# Side-chain swaps in a nanobody against Snakin-2

Target, Snakin-2 from fabids: MQVNSNQAASYVPGNNIDCGGACHARCSLSSRPRLCKRACGSCCARCKCVPQGTSGNLDTCPCYATLTTRGGRRKCP

Starting nanobody (both chains are numbered sequentially): QVQLQESGGGLVQAGGSLRLSCAASGNIYSILLMGWYRQAPGKEREFVAGILDDGEPLYADSVKGRFTISRDNAKNTVYLQMNSLKPEDTAVYYCAVYVPKSPDDEDIYLYWGQGTQVTVSS

Here is the predicted structure of the unmutated complex.
């Protein structure tokens, strides 16, 4: 990702994150684990991070909080 | 193509307060989240606080109850009120904004300010 400002936007690196492992942990309490892991995986691919714990903790991955559905509901579990 | 202008840093005694401001300008469709990160010497840059375009705030645990974030969408400006400051809050504070690449693009860019020093003496 490249930017056009003097203070260039950095590509936010979640380099070497194991999205599969992180999403497995994130979704461990979900009543619909496969659906949860699919959504989490999509969000992790975009953000290169997954919030800690099974819910909340969006401050550990703020990009996750910016992703919403058309209805304004959070896209990412 | 996004410029961030930070202000409000400085030297303050423990228990004191500072208010940081950051104005975003340039060719901006929307700003999904405006916020602040900080970096102390020898440490990694860490998230401090942010506020989504719908007004929902996010805070790191270390600042909850002491720091308050707000934004003025008309001015594309974010404010961080820092109360009850501790020496541990000493760091360079960087304004950060999350901006979508285009109106229908899923990609999100993160832009950084130049940083403003906050020093809390004991």
């Amino acid at each position: 990702m490249q930017v056009n400002s003097n203070q260039a936007a950095s590509y936010v690196p979640g380099n070497n994150i194991d999205c599969g492992g992180a999403c497995h942990a994130r979704c461990s309490l979900s009543s619909r684990p496969r659906l949860c892991k699919r959504a989490c995986g999509s969000c992790c691919a975009r953000c290169k991070c997954v919030p800690q714990g099974t819910s909340g903790n969006l401050d550990t991955c703020p990009c996750y909080a910016t992703l919403t559905t058309r209805g304004g509901r959070r896209k990412c579990p | 193509q996004v410029q961030l202008q930070e202000s409000g840093g400085g030297l303050v005694q423990a228990g004191g307060s500072l208010r940081l401001s950051c104005a975003a300008s340039g060719n901006i469709y929307s700003i999904l989240l405006m916020g602040w990160y900080r970096q102390a010497p020898g440490k990694e840059r860490e998230f401090v606080a942010g506020i989504l375009d719908d007004g929902e705030p996010l805070y790191a645990d270390s600042v909850k109850g002491r720091f308050t974030i707000s934004r003025d969408n008309a001015k594309n400006t974010v404010y961080l009120q820092m109360n009850s400051l501790k020496p541990e809050d000493t760091a360079v504070y960087y304004c950060a904004v999350y901006v979508p690449k285009s109106p229908d693009d899923e990609d999100i860019y993160l832009y950084w300010g130049q940083g403003t020093q906050v020093t809390v003496s004991s």

All structures and binding outcomes here are predictions from modeled complexes, not measurements.

## 1. D107L/Y109I/L110I

In the D107L/Y109I/L110I variant, predicted binding is about as strong as in the baseline, the starting nanobody. These CDR3 positions originally just graze the target. Now L107 and I109 rest against target Y11, while I110 meets target V12 and forms a backbone hydrogen bond with target S10. The pose shifts and binder Y98 loses target T66, possibly offsetting the gains. The baseline stays.

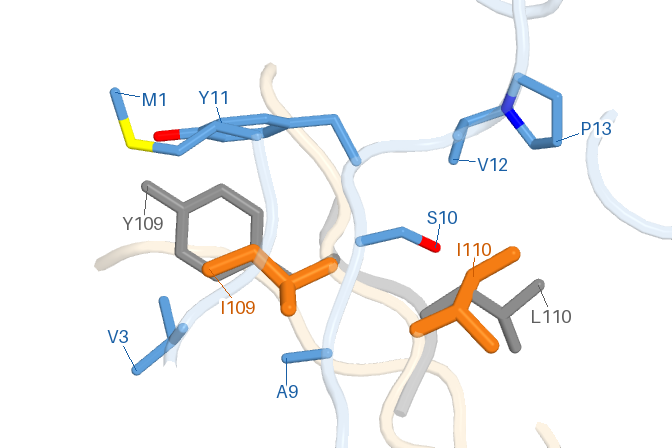
L110I and Y109I near target S10, Y11 and V12, with old side chains gray, new ones orange and target residues blue. Here and below, any dashes link polar atoms that lie close in one sampled model; a bond that most other predictions lack is treated as absent in the text.

## 2. L32T/L58M/E106Y

The L32T/L58M/E106Y variant is predicted to be far less able to bind. In the baseline, binder L32 (CDR1) touches target T66, binder L58 (CDR2) touches target L58, and binder E106 (CDR3) forms a salt bridge with target R46. Tyrosine cannot keep that charge pair, but with three swaps and no reliable pose, the cause remains open.

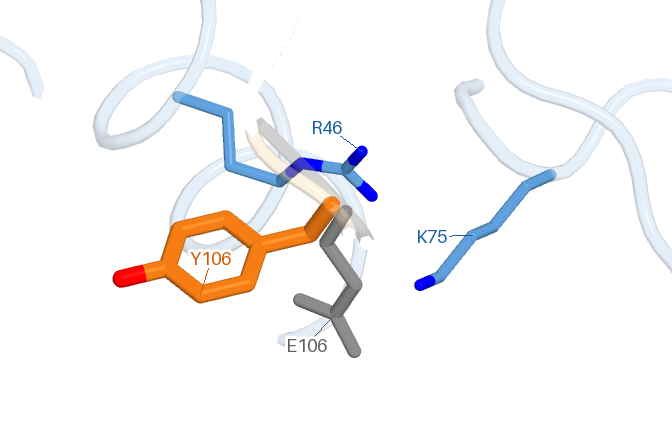
E106Y laid onto the baseline pose, beside target R46 and K75.

## 3. Y111D

When Y111D enters the baseline, predicted binding weakens. Binder Y111, in CDR3, lies against target V3, and the variant has no dependable pose. A short, charged aspartate is probably a poor partner for that nonpolar side chain.

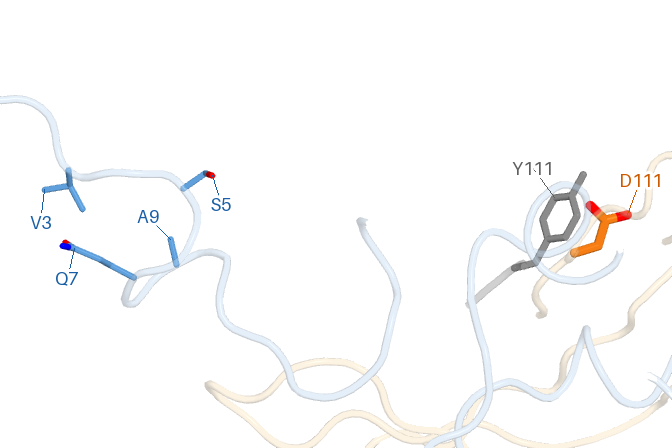
Y111D with target V3, S5, Q7 and A9.

## 4. P100R

For P100R, predicted affinity is essentially flat. Neither proline nor arginine holds a steady target contact from this CDR3 position. The pose shifts, bringing binder I108 onto target T66 while binder L52, Y98 and E106 each lose some packing. The swap is not kept.

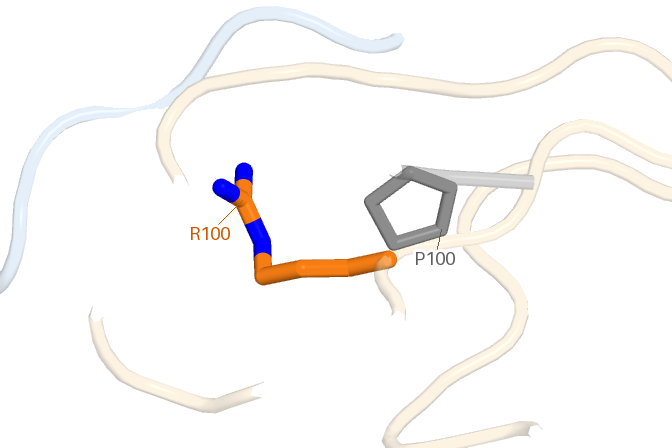
P100R, with no target residue close enough to draw.

## 5. K101L

In the K101L variant, modeled binding is weaker than in the baseline. Binder K101, in CDR3, has no stable target contact to lose, and the variant's pose is uncertain, so contacts do not explain the drop.

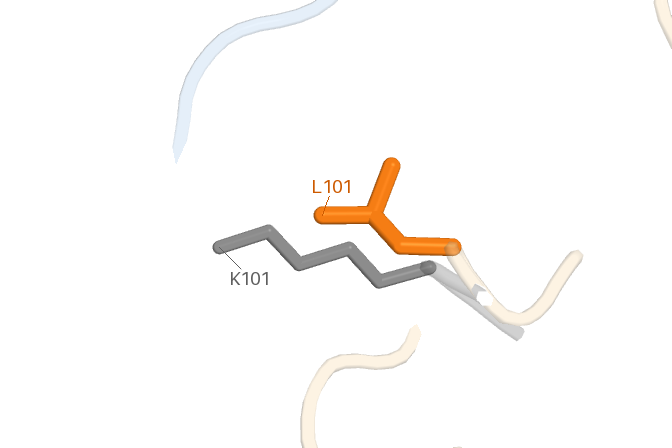
K101L laid onto the baseline pose, with no target residue in range.

## 6. Y98R

Y98R is expected to leave the nanobody much less able to bind. The CDR3 tyrosine covers target P62, C63 and T66, and no convincing pose emerges with arginine. This helical patch likely suits a broad ring better than a flexible, charged chain.

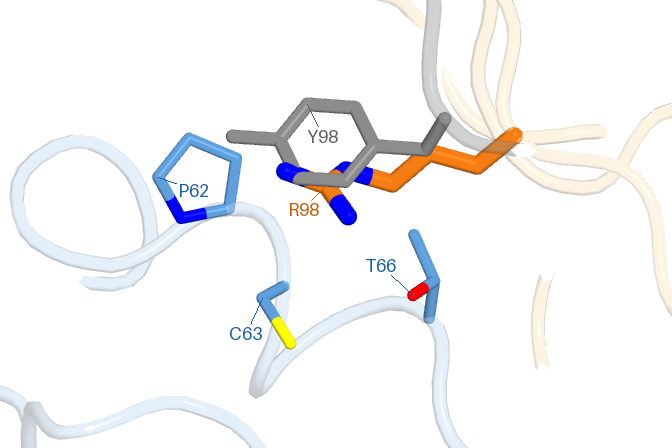
Y98R with target P62, C63 and T66.

## 7. Y59E

Introducing Y59E leaves predicted binding essentially unchanged. Both side chains at this CDR2 position only brush target D59, which may be why the added negative charge is tolerated. Binder E106 gains a salt bridge with target K75 in a shifted pose, but the baseline stands.

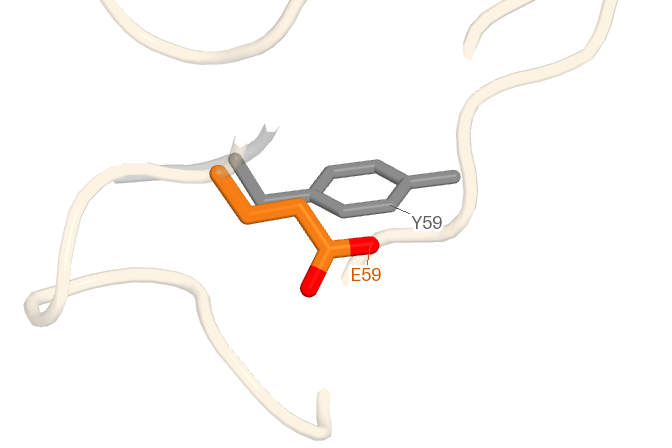
Y59E, with no target residue near enough to show.

## 8. L32F/Y59R/Y111W

Predicted affinity falls sharply with L32F/Y59R/Y111W. Binder L32 and Y111 sit against target T66 and V3, respectively, and larger rings may crowd those contacts. Arginine could in principle pair with target D59, but no trustworthy pose supports this, and the swaps cannot be judged separately.

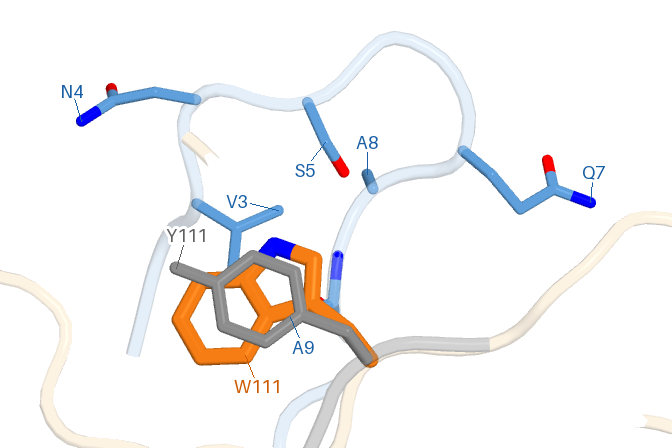
Y111W laid onto the baseline pose, near target V3, N4 and S5.

## 9. L52Q

In the L52Q variant, computed binding is far weaker. Binder L52, in CDR2, nestles against target A65 and T66, and glutamine yields no settled pose. Its polar amide probably sits poorly against the methyl groups these residues offer.

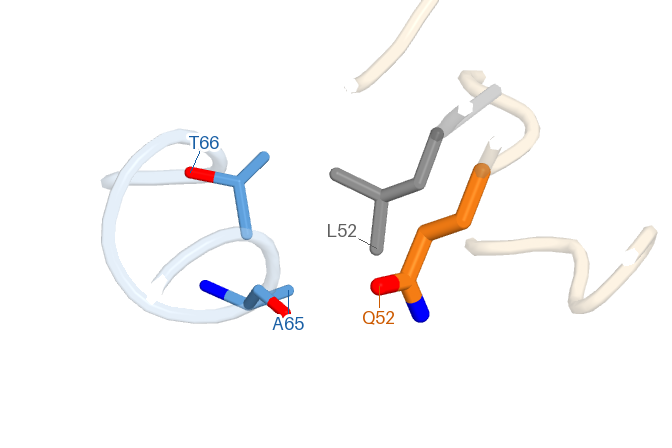
L52Q beside target A65 and T66.

## 10. L33H

The L33H variant is predicted to be much less able to bind. Binder L33, in CDR1, also leans on target T66, and the complex cannot be placed reliably with histidine. A rigid, polar ring seems a poor substitute for leucine's nonpolar surface.

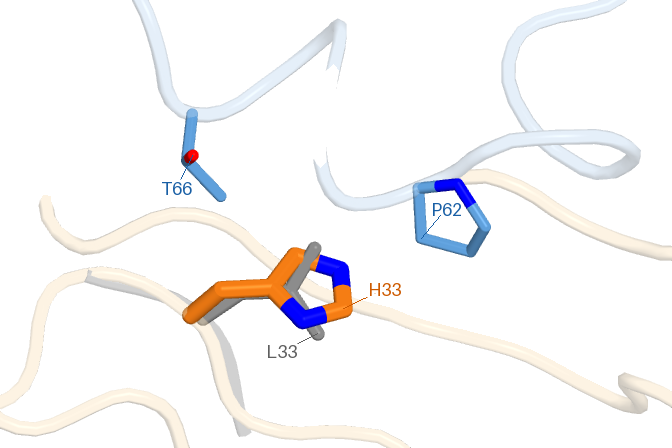
L33H laid onto the baseline pose, near target P62 and T66.

## 11. Y59F/Y109N/Y111R

With Y59F/Y109N/Y111R introduced, predicted binding hardly changes. F59 still skims target D59, N109 trades a faint contact with target Q2 for faint ones with S5 and N6, and R111 gives up target V3. The pose shifts, and the baseline stays. The V3 contact thus looks dispensable here, so its loss may not fully explain design 3.

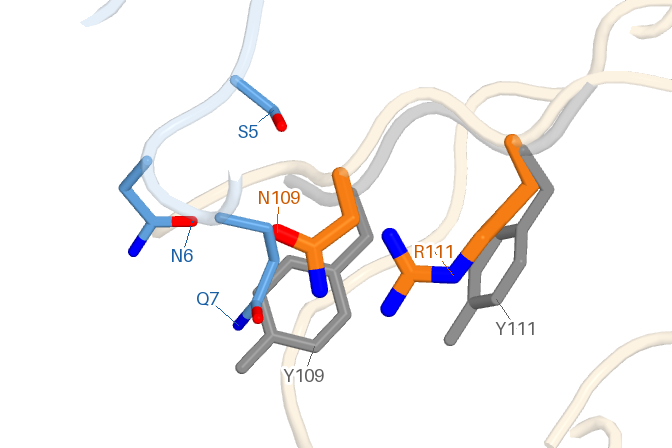
Y109N and Y111R near target S5, N6 and Q7, with the old binder laid onto the new pose.

## 12. L52F/L58F/D107W

Predicted affinity drops steeply for L52F/L58F/D107W. Binder L52 meets target A65 and T66, binder L58 meets target L58, and binder D107 grazes target R46. All three become bulky aromatics, and no reliable pose results. Crowding is plausible, though no single swap can be blamed.

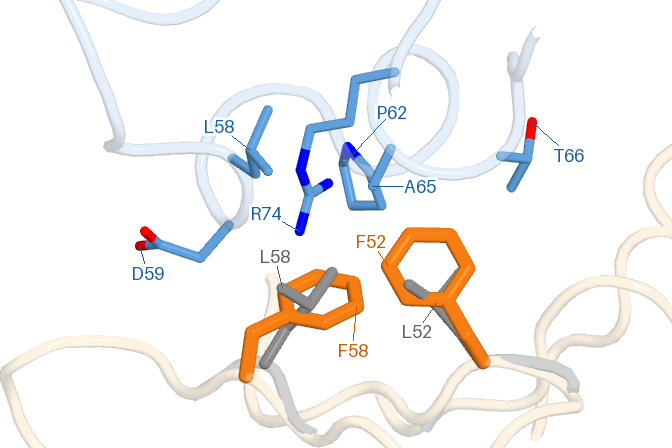
L52F and L58F laid onto the baseline pose, near target L58, P62, A65 and T66.

## 13. L32I/L52M/D107R

In the L32I/L52M/D107R variant, modeled binding is far weaker. Two swaps reshape binder leucines that touch target T66, and the third puts a positive charge near target R46. Either poor fit or repulsion could contribute, but the pose is too uncertain to say.

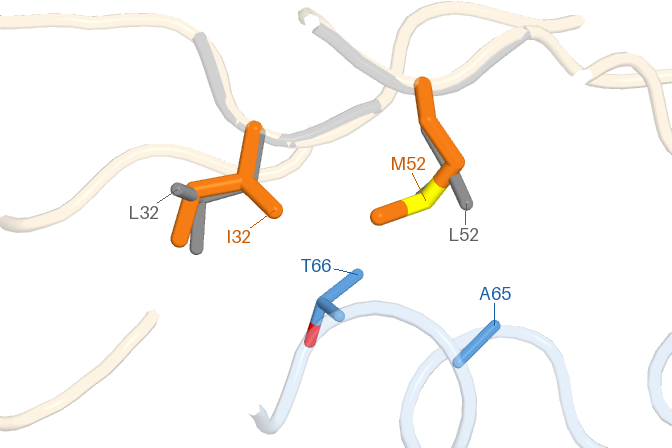
L52M and L32I laid onto the baseline pose, beside target A65 and T66.

## 14. L32N/P100R/Y109W

L32N/P100R/Y109W is predicted to leave the nanobody better able to bind, and it becomes the baseline. N32 keeps leucine's contact with target T66 and adds a hydrogen bond to its backbone. R100, where proline held no contact, lies along target R70 and hydrogen-bonds to the backbone of target T69 and R70. W109 only brushes target Q2 and N4.

In the shifted pose, binder D54 forms a salt bridge with target R74 and binder L33 reaches target P62, while binder L52, Y98 and E106 lose some packing. The new polar contacts plausibly help, but no swap earns sole credit: P100R alone was neutral.

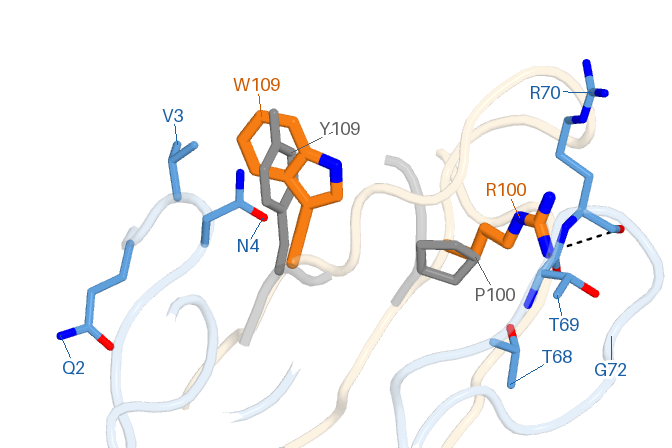
Y109W and P100R near target Q2, N4, T69 and R70, with the old binder laid onto the new pose.

## 15. N32L/E56S/W109Y

When N32L/E56S/W109Y enters the new baseline, predicted binding weakens. L32 touches target T66 but cannot form asparagine's side-chain hydrogen bond. S56, in CDR2, loses glutamate's salt bridge with target R74, while Y109 settles against target Q2. The pose shifts and binder R100 lets go of target T69 and R70. These polar losses together may explain the decline.

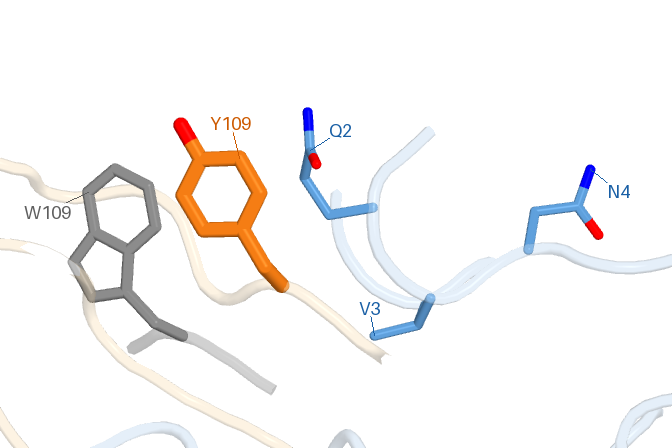
W109Y with target Q2, V3 and N4.

## 16. K101L

Predicted affinity rises with K101L, which joins the baseline. Neither side chain steadily touches the target, and binder R100 even loses its hydrogen bond to target T69, so contacts do not account for the gain. The same swap fared worse in design 5, suggesting that its effect depends on the surrounding sequence.

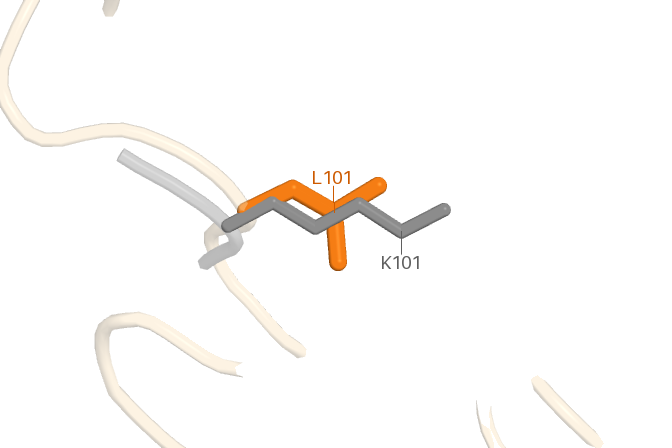
K101L, with no target residue close enough to draw.

## 17. P103Q

In the P103Q variant, predicted binding is weaker than in the baseline. Both residues merely graze target R70. Elsewhere, binder R100 regains its bond to target T69, and binder E106 and D107 reach target M1 and Q2. These additions do not explain a loss; perhaps proline usefully stiffens CDR3. It is retained.

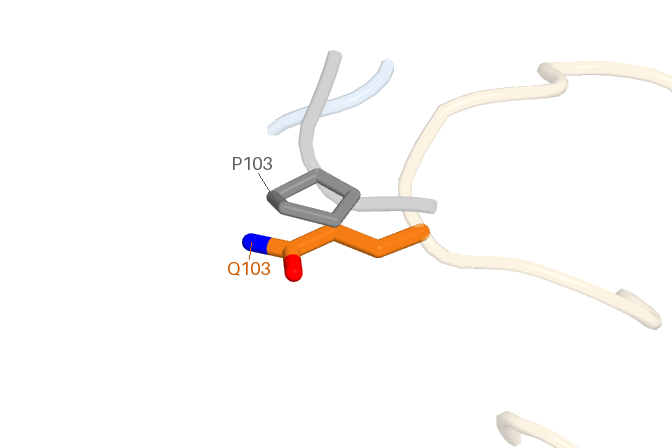
P103Q, with no target residue in range.

## 18. Y59N

The Y59N variant is expected to bind better, and it becomes the baseline. The smaller, polar asparagine only skims target D59, as tyrosine did, so the contacts leave the improvement unexplained.

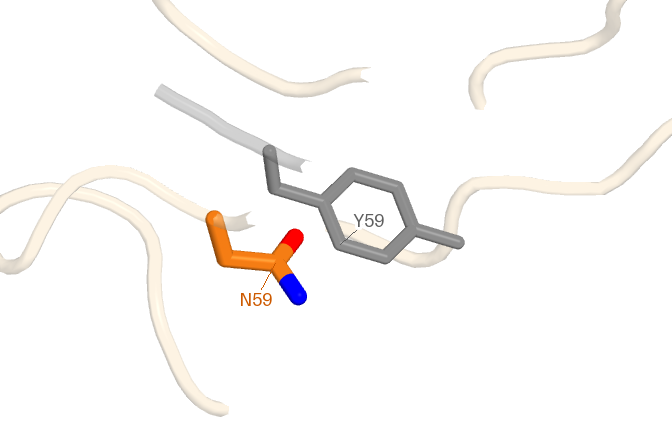
Y59N, with no target residue near enough to show.

## The resulting nanobody

Design 18 is the best overall, carrying L32N/Y59N/P100R/K101L/Y109W. It is predicted to bind far better than the start, with moderate confidence in the modeled interface.

Final sequence: QVQLQESGGGLVQAGGSLRLSCAASGNIYSINLMGWYRQAPGKEREFVAGILDDGEPLNADSVKGRFTISRDNAKNTVYLQMNSLKPEDTAVYYCAVYVRLSPDDEDIWLYWGQGTQVTVSS

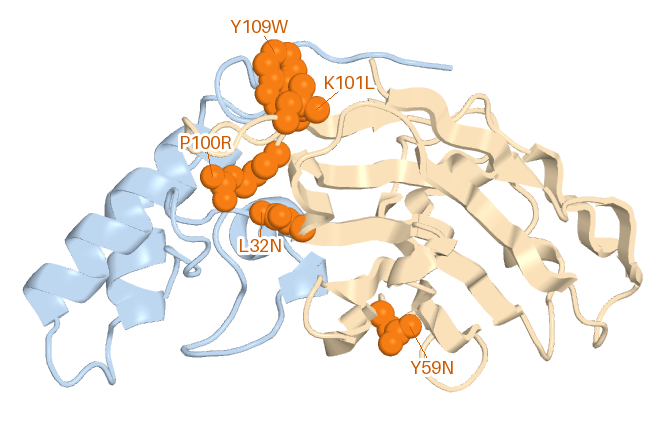
The final complex, with the target pale blue, the binder pale orange and side chains that differ from the start as orange spheres.

## What this target wants

The predictions favor nonpolar and aromatic cover over the target's helical surface from L58 to T66 and neighboring L67. Binder L33, F47, L52, L58, Y98 and I108 provide it. The clearest evidence is for leucine at 33 and 52 and tyrosine at 98, where single polar or charged replacements are very costly.

Beside that patch, the models favor polar partners. Binder N32 hydrogen-bonds to the backbone of target T66, and binder R100 to that of target R70, a residue also engaged by binder D104. Acidic side chains suit the target's basic tail: binder D54 and E56 pair with R74, and binder E106 with K75. Binder W109 rests on target N4, though its own contribution is not isolated.

Binder N59 and L101 are favored in the final background for reasons the contacts do not reveal, and P103 is best kept. The predictions argue against Y111D and, less firmly because the swaps came in groups, against bulky rings at binder positions 32, 52 and 58. Extra contacts alone do not guarantee better predicted binding, and a swap's value can change with the baseline.